# Side-chain replacements in a minibinder for an AsnC/Lrp ligand binding domain

The target is the transcription regulator AsnC/Lrp ligand binding domain-containing protein from Actinomycetes.

Target sequence: MITAIVMIHAEAARIPETAQALADLEGVAEVYSCAGDVDLIAVVRVRDHEQIAEVVTQRINKTAGVLRTDTHIAFKSYARADVEAGFSIGE

Starting minibinder sequence: SVEEEDKRIAERYLDILIHFVEVVVDDPKLRRKYLNIFRRLRRNGVDPSDIGELKRARDELRRNGYHDIASITQGLIEVLERMKRRQ

Here is the predicted structure of the unmutated complex.
Amino acid sequence: MITAIVMIHAEAARIPETAQALADLEGVAEVYSCAGDVDLIAVVRVRDHEQIAEVVTQRINKTAGVLRTDTHIAFKSYARADVEAGFSIGE
Amino acid sequence: SVEEEDKRIAERYLDILIHFVEVVVDDPKLRRKYLNIFRRLRRNGVDPSDIGELKRARDELRRNGYHDIASITQGLIEVLERMKRRQ
């Protein structure tokens, strides 16, 4: 499993619609709305490193409202063993 | 080992960069240039001596609006700088 973190600049007027459209894309596991220079962060998870280019360029970048992306490849994730993935969902 | 892991990570970066160039870069001269560079580095085994060439590539790619490719190239540069510090 390969993870990419995609920093997204998006059209301000459409951010909620853009975020939901991104979250529905195949290969996109999570989308976060951010404050600051970056409007959204998408977490891409795929089995094959070749799929990263497909997801970013053919799906994320073609989503209405996406203006620019900067992609960062994550090769390793670290988590505390007792942190439950559902905490954010349970809010 | 850590050095073997960094070499595998660098190779993975190059495989990803090659695919991005193939999909995104539509200028025939730039496309050919960066496929040639990244494929050569992948074939020969990239190492810290390649940092200068990669920095120039990152800067040119960024100037031409290929922000994803530039960001991924920066990630590769950082892996190589880590390898250099261990030498």
């Amino acid at each position: 499993m390969i993870t990419a973190i995609v920093m997204i600049h998006a059209e301000a007027a459409r951010i909620p619609e853009t975020a939901q459209a991104l979250a529905d894309l195949e290969g996109v596991a999570e989308v976060y709305s951010c404050a600051g220079d970056v409007d959204l962060i998408a977490v891409v998870r795929v089995r094959d490193h070749e799929q990263i280019a497909e997801v970013v360029t053919q799906r994320i970048n073609k989503t209405a409202g996406v203006l620019r992306t900067d992609t960062h490849i994550a090769f390793k994730s670290y988590a505390r063993a007792d942190v439950e993935a559902g905490f954010s969902i349970g809010e | 080992s850590v050095e073997e892991e960094d070499k595998r990570i660098a190779e993975r970066y190059l495989d990803i960069l090659i695919h991005f160039v193939e999909v995104v870069v539509d200028d025939p001269k730039l496309r050919r240039k960066y496929l040639n560079i990244f494929r050569r580095l992948r074939r020969n085994g990239v190492d810290p001596s390649d940092i200068g060439e990669l920095k120039r590539a990152r800067d040119e790619l960024r100037r031409n609006g290929y922000h994803d490719i530039a960001s991924i190239t920066q990630g590769l540069i950082e892996v190589l700088e880590r390898m250099k510090r261990r030498q």

All structures and binding changes described here are computed from predicted interfaces, and none is measured.

Step 1. Y13W, in the binder's first helix, is predicted to diminish binding sharply relative to the parent sequence, the best design so far and here the starting one. Tyr13 rests against target Ile73 and Phe75, and tryptophan touches the same residues, so the contacts alone do not explain the loss. The larger indole ring may fit this hydrophobic patch less well. Tyr13 stays.

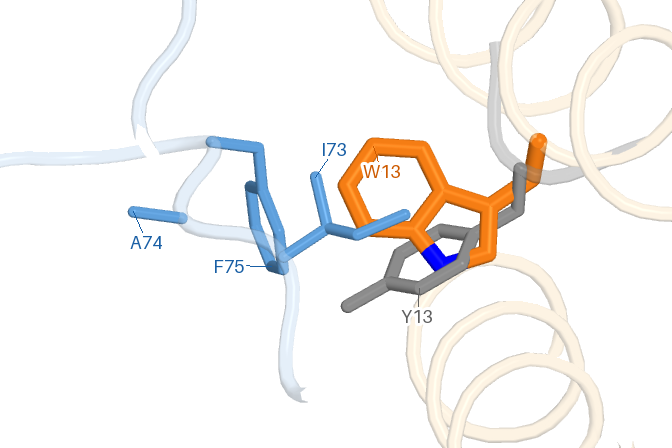
Y13W beside target Ile73, Ala74 and Phe75, with the old side chain in gray, the new one in orange and the target's residues in blue. The close-ups each come from a single predicted structure, whose polar contacts are dashed; only those that persist from model to model count as bonds in the text.

Step 2. For S71F, in the binder's fourth helix, the predicted effect is strongly negative. Ser71 hydrogen-bonds to Asp70 on a target strand. Phenylalanine lies against target Asp70, Thr71 and His72 but cannot make that bond. Nearby, binder Asp68 loses its hydrogen bond to the backbone of target Asp70, and both Asp68 and binder Ile72 lose their packing against target Thr71. A bulky ring seems to unsettle the helix's fit along the strand, and serine is retained.

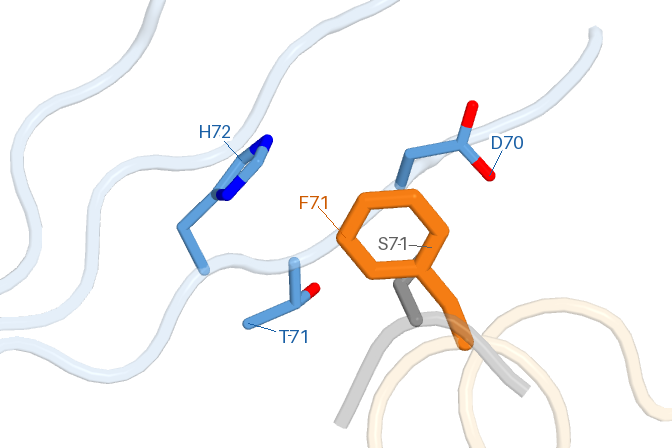
S71F with target Asp70, Thr71 and His72.

Step 3. R12L, in the first helix, leaves predicted binding about the same. Arg12 lies against target His49 and Phe75. Leucine keeps both contacts and adds target Ile2, while binder Asp68 gains contact with target Asp70. Position 12 may therefore contribute mainly through nonpolar packing, which the long stem of arginine can also supply. The parent sequence is unchanged.

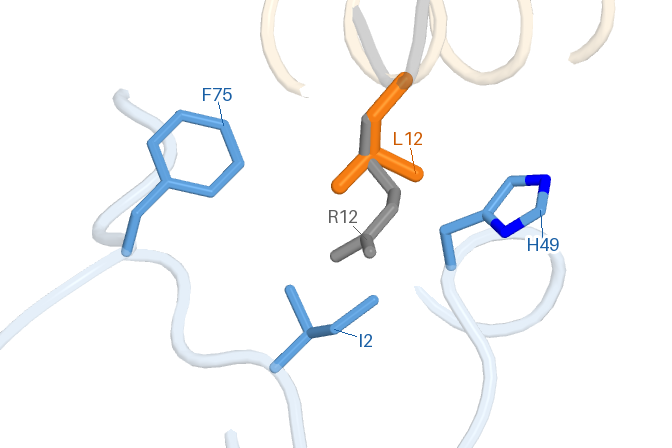
R12L with target Ile2, His49 and Phe75.

Step 4. The predicted effect of H19D, farther along the first helix, is positive. His19 touches Glu50 and Ala53 on a target helix. Aspartate gives up Ala53, stays against Glu50 and forms a hydrogen bond to target His49. A carboxylate is a good acceptor for a histidine NH, and this bond plausibly outweighs both the lost packing and the nearness of the acidic Glu50. The replacement enters the parent sequence.

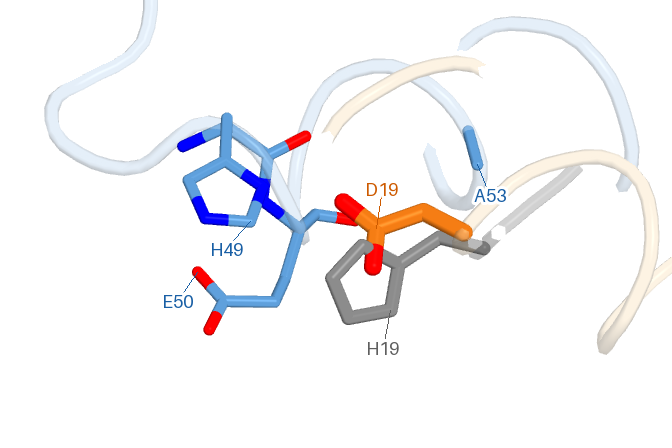
H19D with target His49, Glu50 and Ala53.

Step 5. S71R is predicted to diminish binding. An arginine in the fourth helix might be expected to pair with target Asp70, but this one settles against target His72, and the serine's hydrogen bond and packing with Asp70 disappear. Together with step 2, this suggests that a short hydroxyl side chain suits the spacing better than a large one does. Ser71 remains.

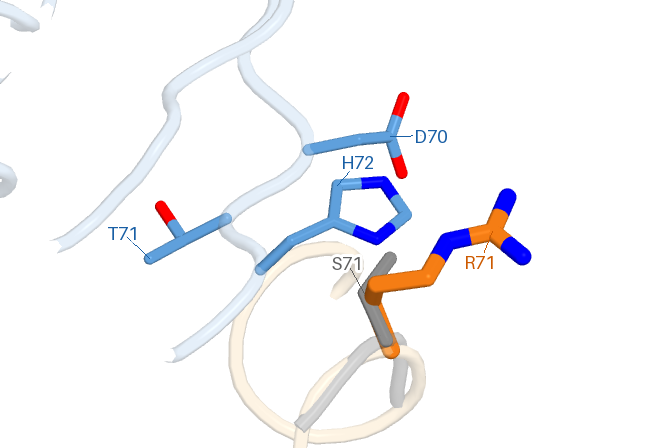
S71R with target Asp70, Thr71 and His72.

Step 6. V23A, in the first helix, is predicted to boost binding. Val23 touches target Gln58, whereas alanine touches target Thr57. Elsewhere, binder Ile16 loses contact with target Ile52. The smaller side chain may let the two helices sit together more comfortably, and alanine also favors helical structure more than the β-branched valine does, though the contacts establish neither explanation. Ala23 is carried forward alongside Asp19.

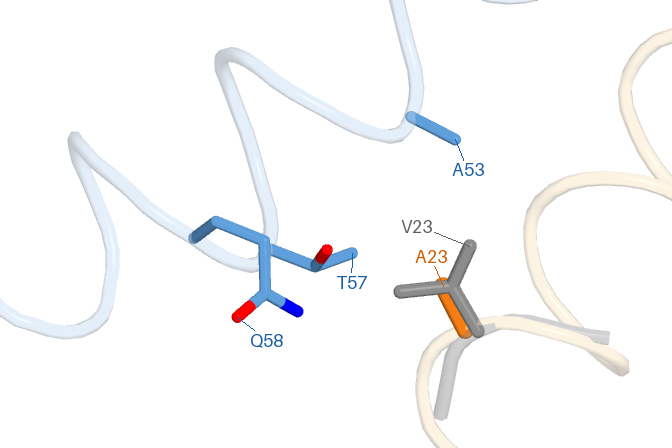
V23A with target Ala53, Thr57 and Gln58.

Step 7. With I16M, the predicted effect is negative and large. In the parent sequence, Ile16 projects from the first helix onto target His49 and Ile73. Methionine keeps these partners and also reaches target Ile52, so the loss is not a matter of missing contacts. A compact, branched side chain may fill the space better than a long, flexible one. Isoleucine is kept.

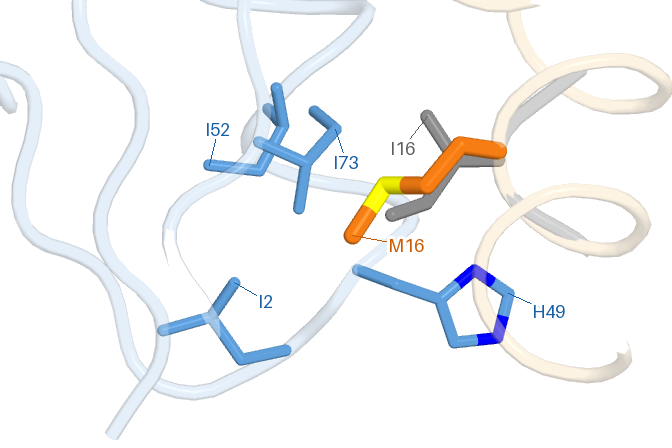
I16M with target Ile2, His49, Ile52 and Ile73.

Step 8. D68N, in the fourth helix, is predicted to diminish binding greatly. Asp68 hydrogen-bonds to target Thr69 and Thr71, including the backbone of Thr71, and lies against both residues. Asparagine still bonds to both and adds a bond to the backbone of Thr69, but no longer packs against Thr71. Binder Ser71 also loses its packing with target Asp70, and binder Ile72 its contact with target Ile73. Exchanging a charged acceptor for a neutral amide probably alters how the helix is held against the strand. Asp68 stays.

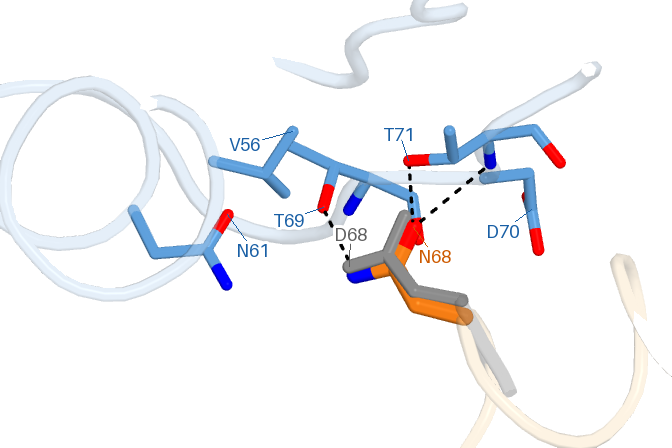
D68N with target Val56, Asn61, Thr69, Asp70 and Thr71.

Step 9. A10L, in the first helix, has a positive predicted effect. Neither alanine nor leucine makes a lasting contact with the target, so the interface contacts offer no explanation. Leucine might improve packing within the binder and steady the helix, but this is conjecture. Leu10 joins Asp19 and Ala23 in the parent sequence.

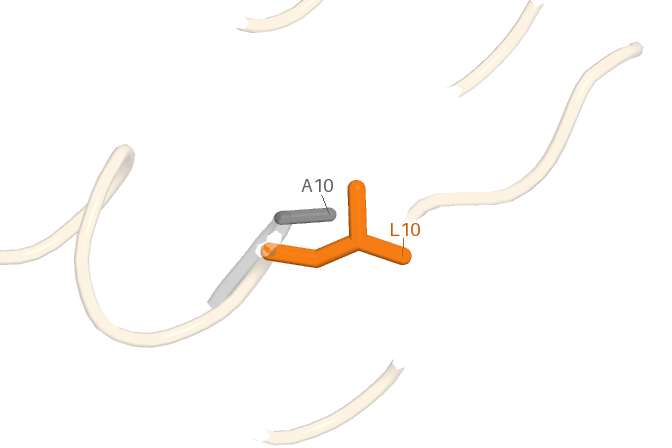
A10L, with no target residue close enough to be drawn.

Step 10. The predicted effect of D19Y is negative. Tyrosine lies against target His49 and Glu50 but lacks the hydrogen bond that Asp19 makes to His49. The neighboring contacts shift as well: binder Asp15 leaves His49, and binder Arg12 trades target Ile2 for His49. Both ring side chains tried at position 19 fare worse than aspartate, which supports the inference that its hydrogen bond matters more than added bulk. Asp19 is retained.

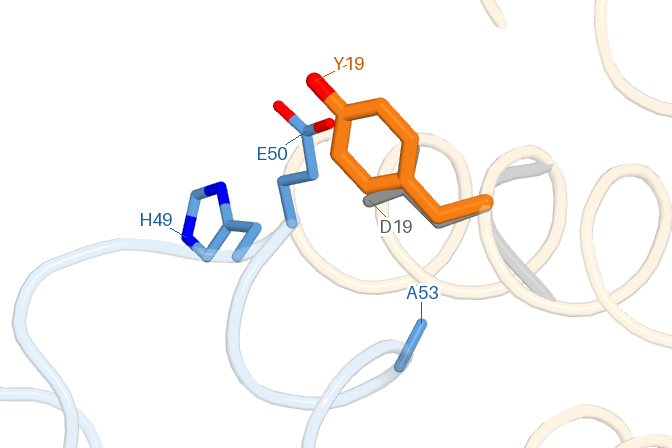
D19Y with target His49, Glu50 and Ala53.

Step 11. F20Y, in the first helix, is predicted to diminish binding. Phe20 sits on a largely nonpolar surface formed by target Ile52, Ala53, Val56 and Thr57. Tyrosine preserves these contacts and extends to target Thr71, forming a hydrogen bond there. However, binder Ser71 swaps its bond to target Asp70 for one to the backbone of target Thr71, and binder Ile72 loses target Ile73. The added hydroxyl appears to gain its bond at the expense of the fourth helix's fit. The parent sequence keeps Phe20.

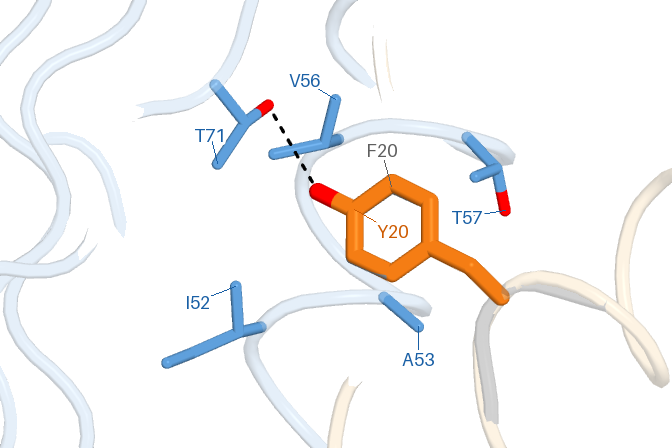
F20Y with target Ile52, Ala53, Val56, Thr57 and Thr71.

Step 12. For H67N, in the fourth helix, the predicted effect is essentially neutral. Histidine and asparagine both rest against target Arg68. In the variant, binder Arg62 forms a salt bridge with target Asp70 but also comes near the like-charged Arg68, and the attraction and repulsion may offset each other. The replacement is not adopted.

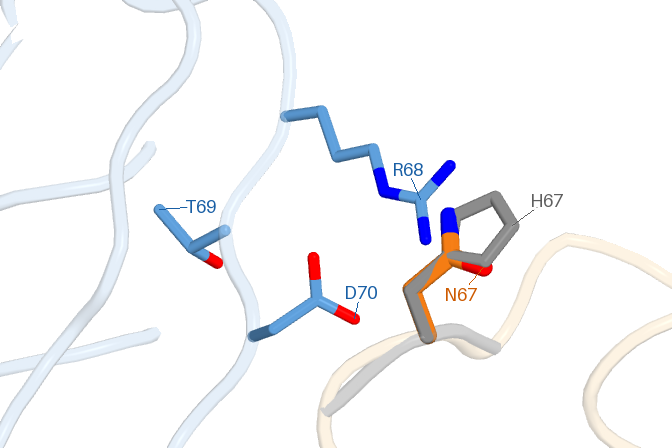
H67N with target Arg68, Thr69 and Asp70.

Step 13. E5N, near the start of the first helix, makes no appreciable difference to predicted binding. Neither side chain holds a consistent contact with the target, so the negative charge here seems to contribute little to the interface. Glu5 stays.

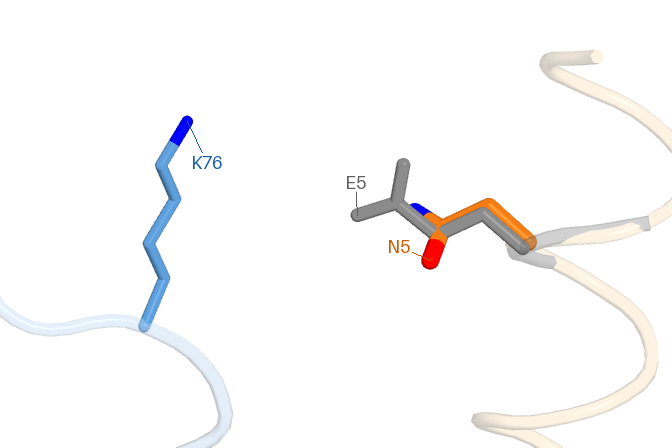
E5N with target Lys76.

Step 14. Predicted binding is about level after I9V. Ile9, in the first helix, touches Phe75 in a target loop, and valine does the same. The shorter branched side chain apparently covers enough of the aromatic ring, but it brings no advantage, and the parent sequence keeps isoleucine.

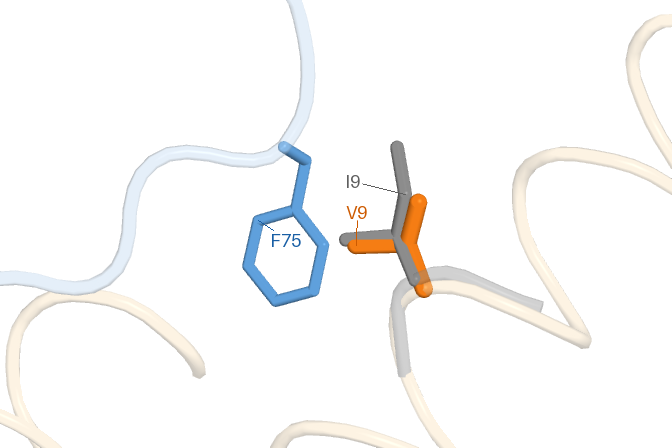
I9V with target Phe75.

Step 15. F20K is predicted to diminish binding severely. The variant cannot be placed on the target with confidence, so its contacts are unknown. In the parent sequence, Phe20 covers target Ile52, Ala53, Val56 and Thr57. Lysine would remove the ring and bring a charge to this mostly nonpolar surface, a likely source of the loss. The replacement is discarded.

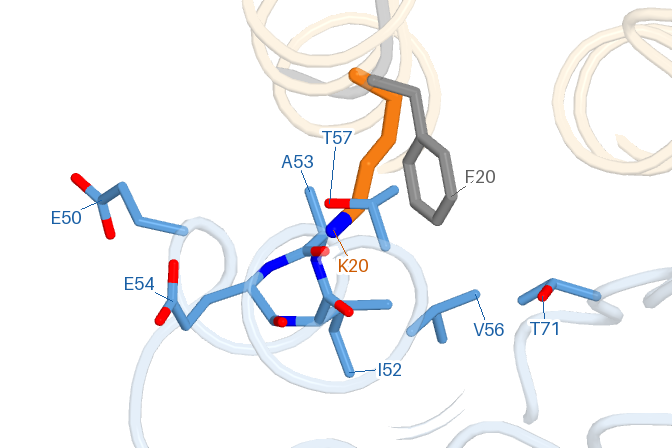
F20K, with the variant laid onto the parent sequence's pose, beside target residues including Ile52, Ala53, Val56 and Thr57.

Step 16. The predicted effect of F20Q is strongly negative. Of the target residues that phenylalanine covers, glutamine retains only Ala53. Binder Ala23 loses target Thr57, and binder Ser71 shifts its hydrogen bond from target Asp70 to the backbone of target Thr71. Binder Asp19 gains a bond to the backbone of target Glu50 but also approaches that residue's like charge. Since a neutral amide does poorly, as lysine does, and tyrosine costs less than either, the site seems to favor an aromatic ring without a polar tip. Phe20 remains.

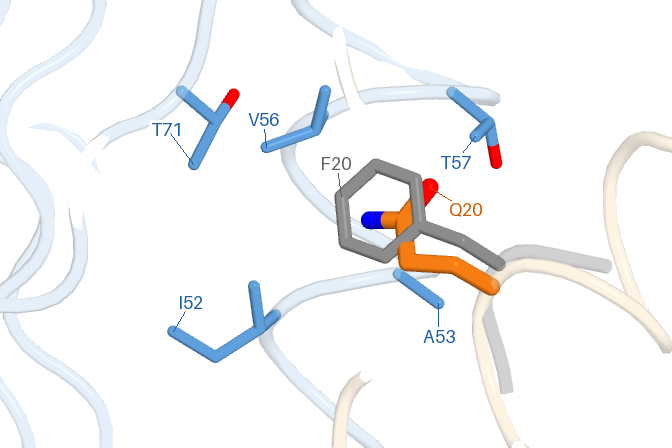
F20Q with target Ile52, Ala53, Val56, Thr57 and Thr71.

Step 17. I9F is predicted to diminish binding. Phenylalanine touches target Phe75 just as isoleucine does, so the contacts do not reveal the cause. Given that valine is tolerated, the position may suit a compact aliphatic side chain better than a broad ring. Ile9 is kept.

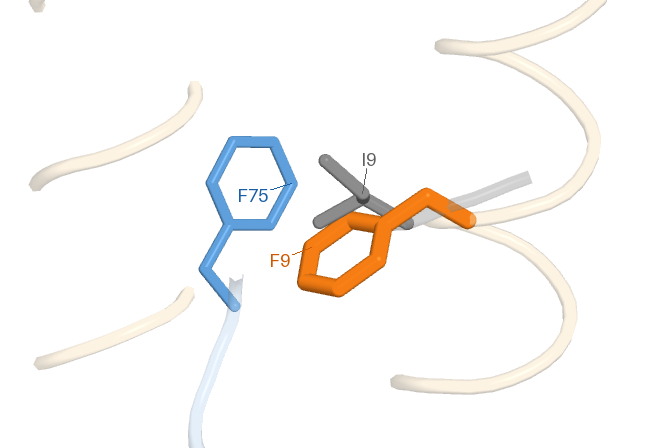
I9F with target Phe75.

The best design overall is the parent sequence reached in step 9, carrying A10L/H19D/V23A. Its interface is modelled with confidence, and it is predicted to bind much better than the starting design.

Final sequence: SVEEEDKRILERYLDILIDFVEAVVDDPKLRRKYLNIFRRLRRNGVDPSDIGELKRARDELRRNGYHDIASITQGLIEVLERMKRRQ

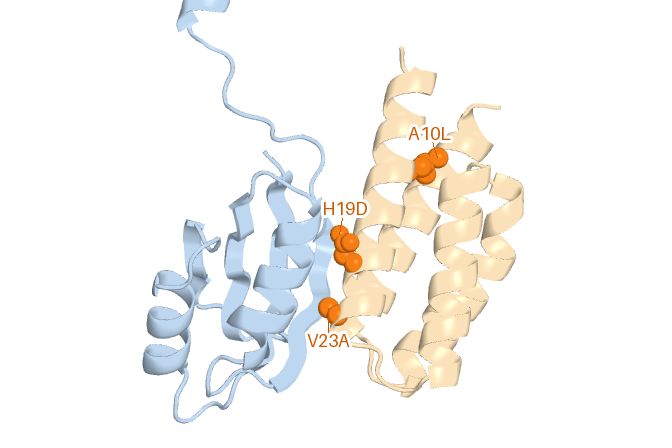
The whole final complex, with the target in pale blue, the binder in pale orange and the side chains that differ from the start as orange spheres.

For this target, the predictions favor a binder whose first helix presents closely fitted hydrophobic side chains. Phenylalanine at position 20 covers target Ile52, Ala53, Val56 and Thr57, and isoleucine at 16 meets target His49, Ile52 and Ile73. Tyrosine at 13 lies against target Ile73 and Phe75, with isoleucine or valine at 9 also on Phe75. On the same helix, the favored choices are aspartate at 19, bonding to target His49, and a small alanine at 23, beside target Thr57. Leucine at 10 is favored without any steady target contact.

Along the target strand, the predictions favor short polar side chains on the fourth helix: aspartate at 68 for target Thr69 and Thr71, and serine at 71 for target Asp70. Binder Ile72 adds packing against target Thr71 and Ile73, although it is not varied here. Positions 5, 12 and 67 each tolerate the replacement tried.

The predictions disfavor larger rings at binder positions 9, 13 and 19, methionine at 16, polar or charged groups at 20, an amide at 68 and bulky side chains at 71. An added contact or hydrogen bond is not enough by itself, and each should be weighed against what the rest of the interface gives up.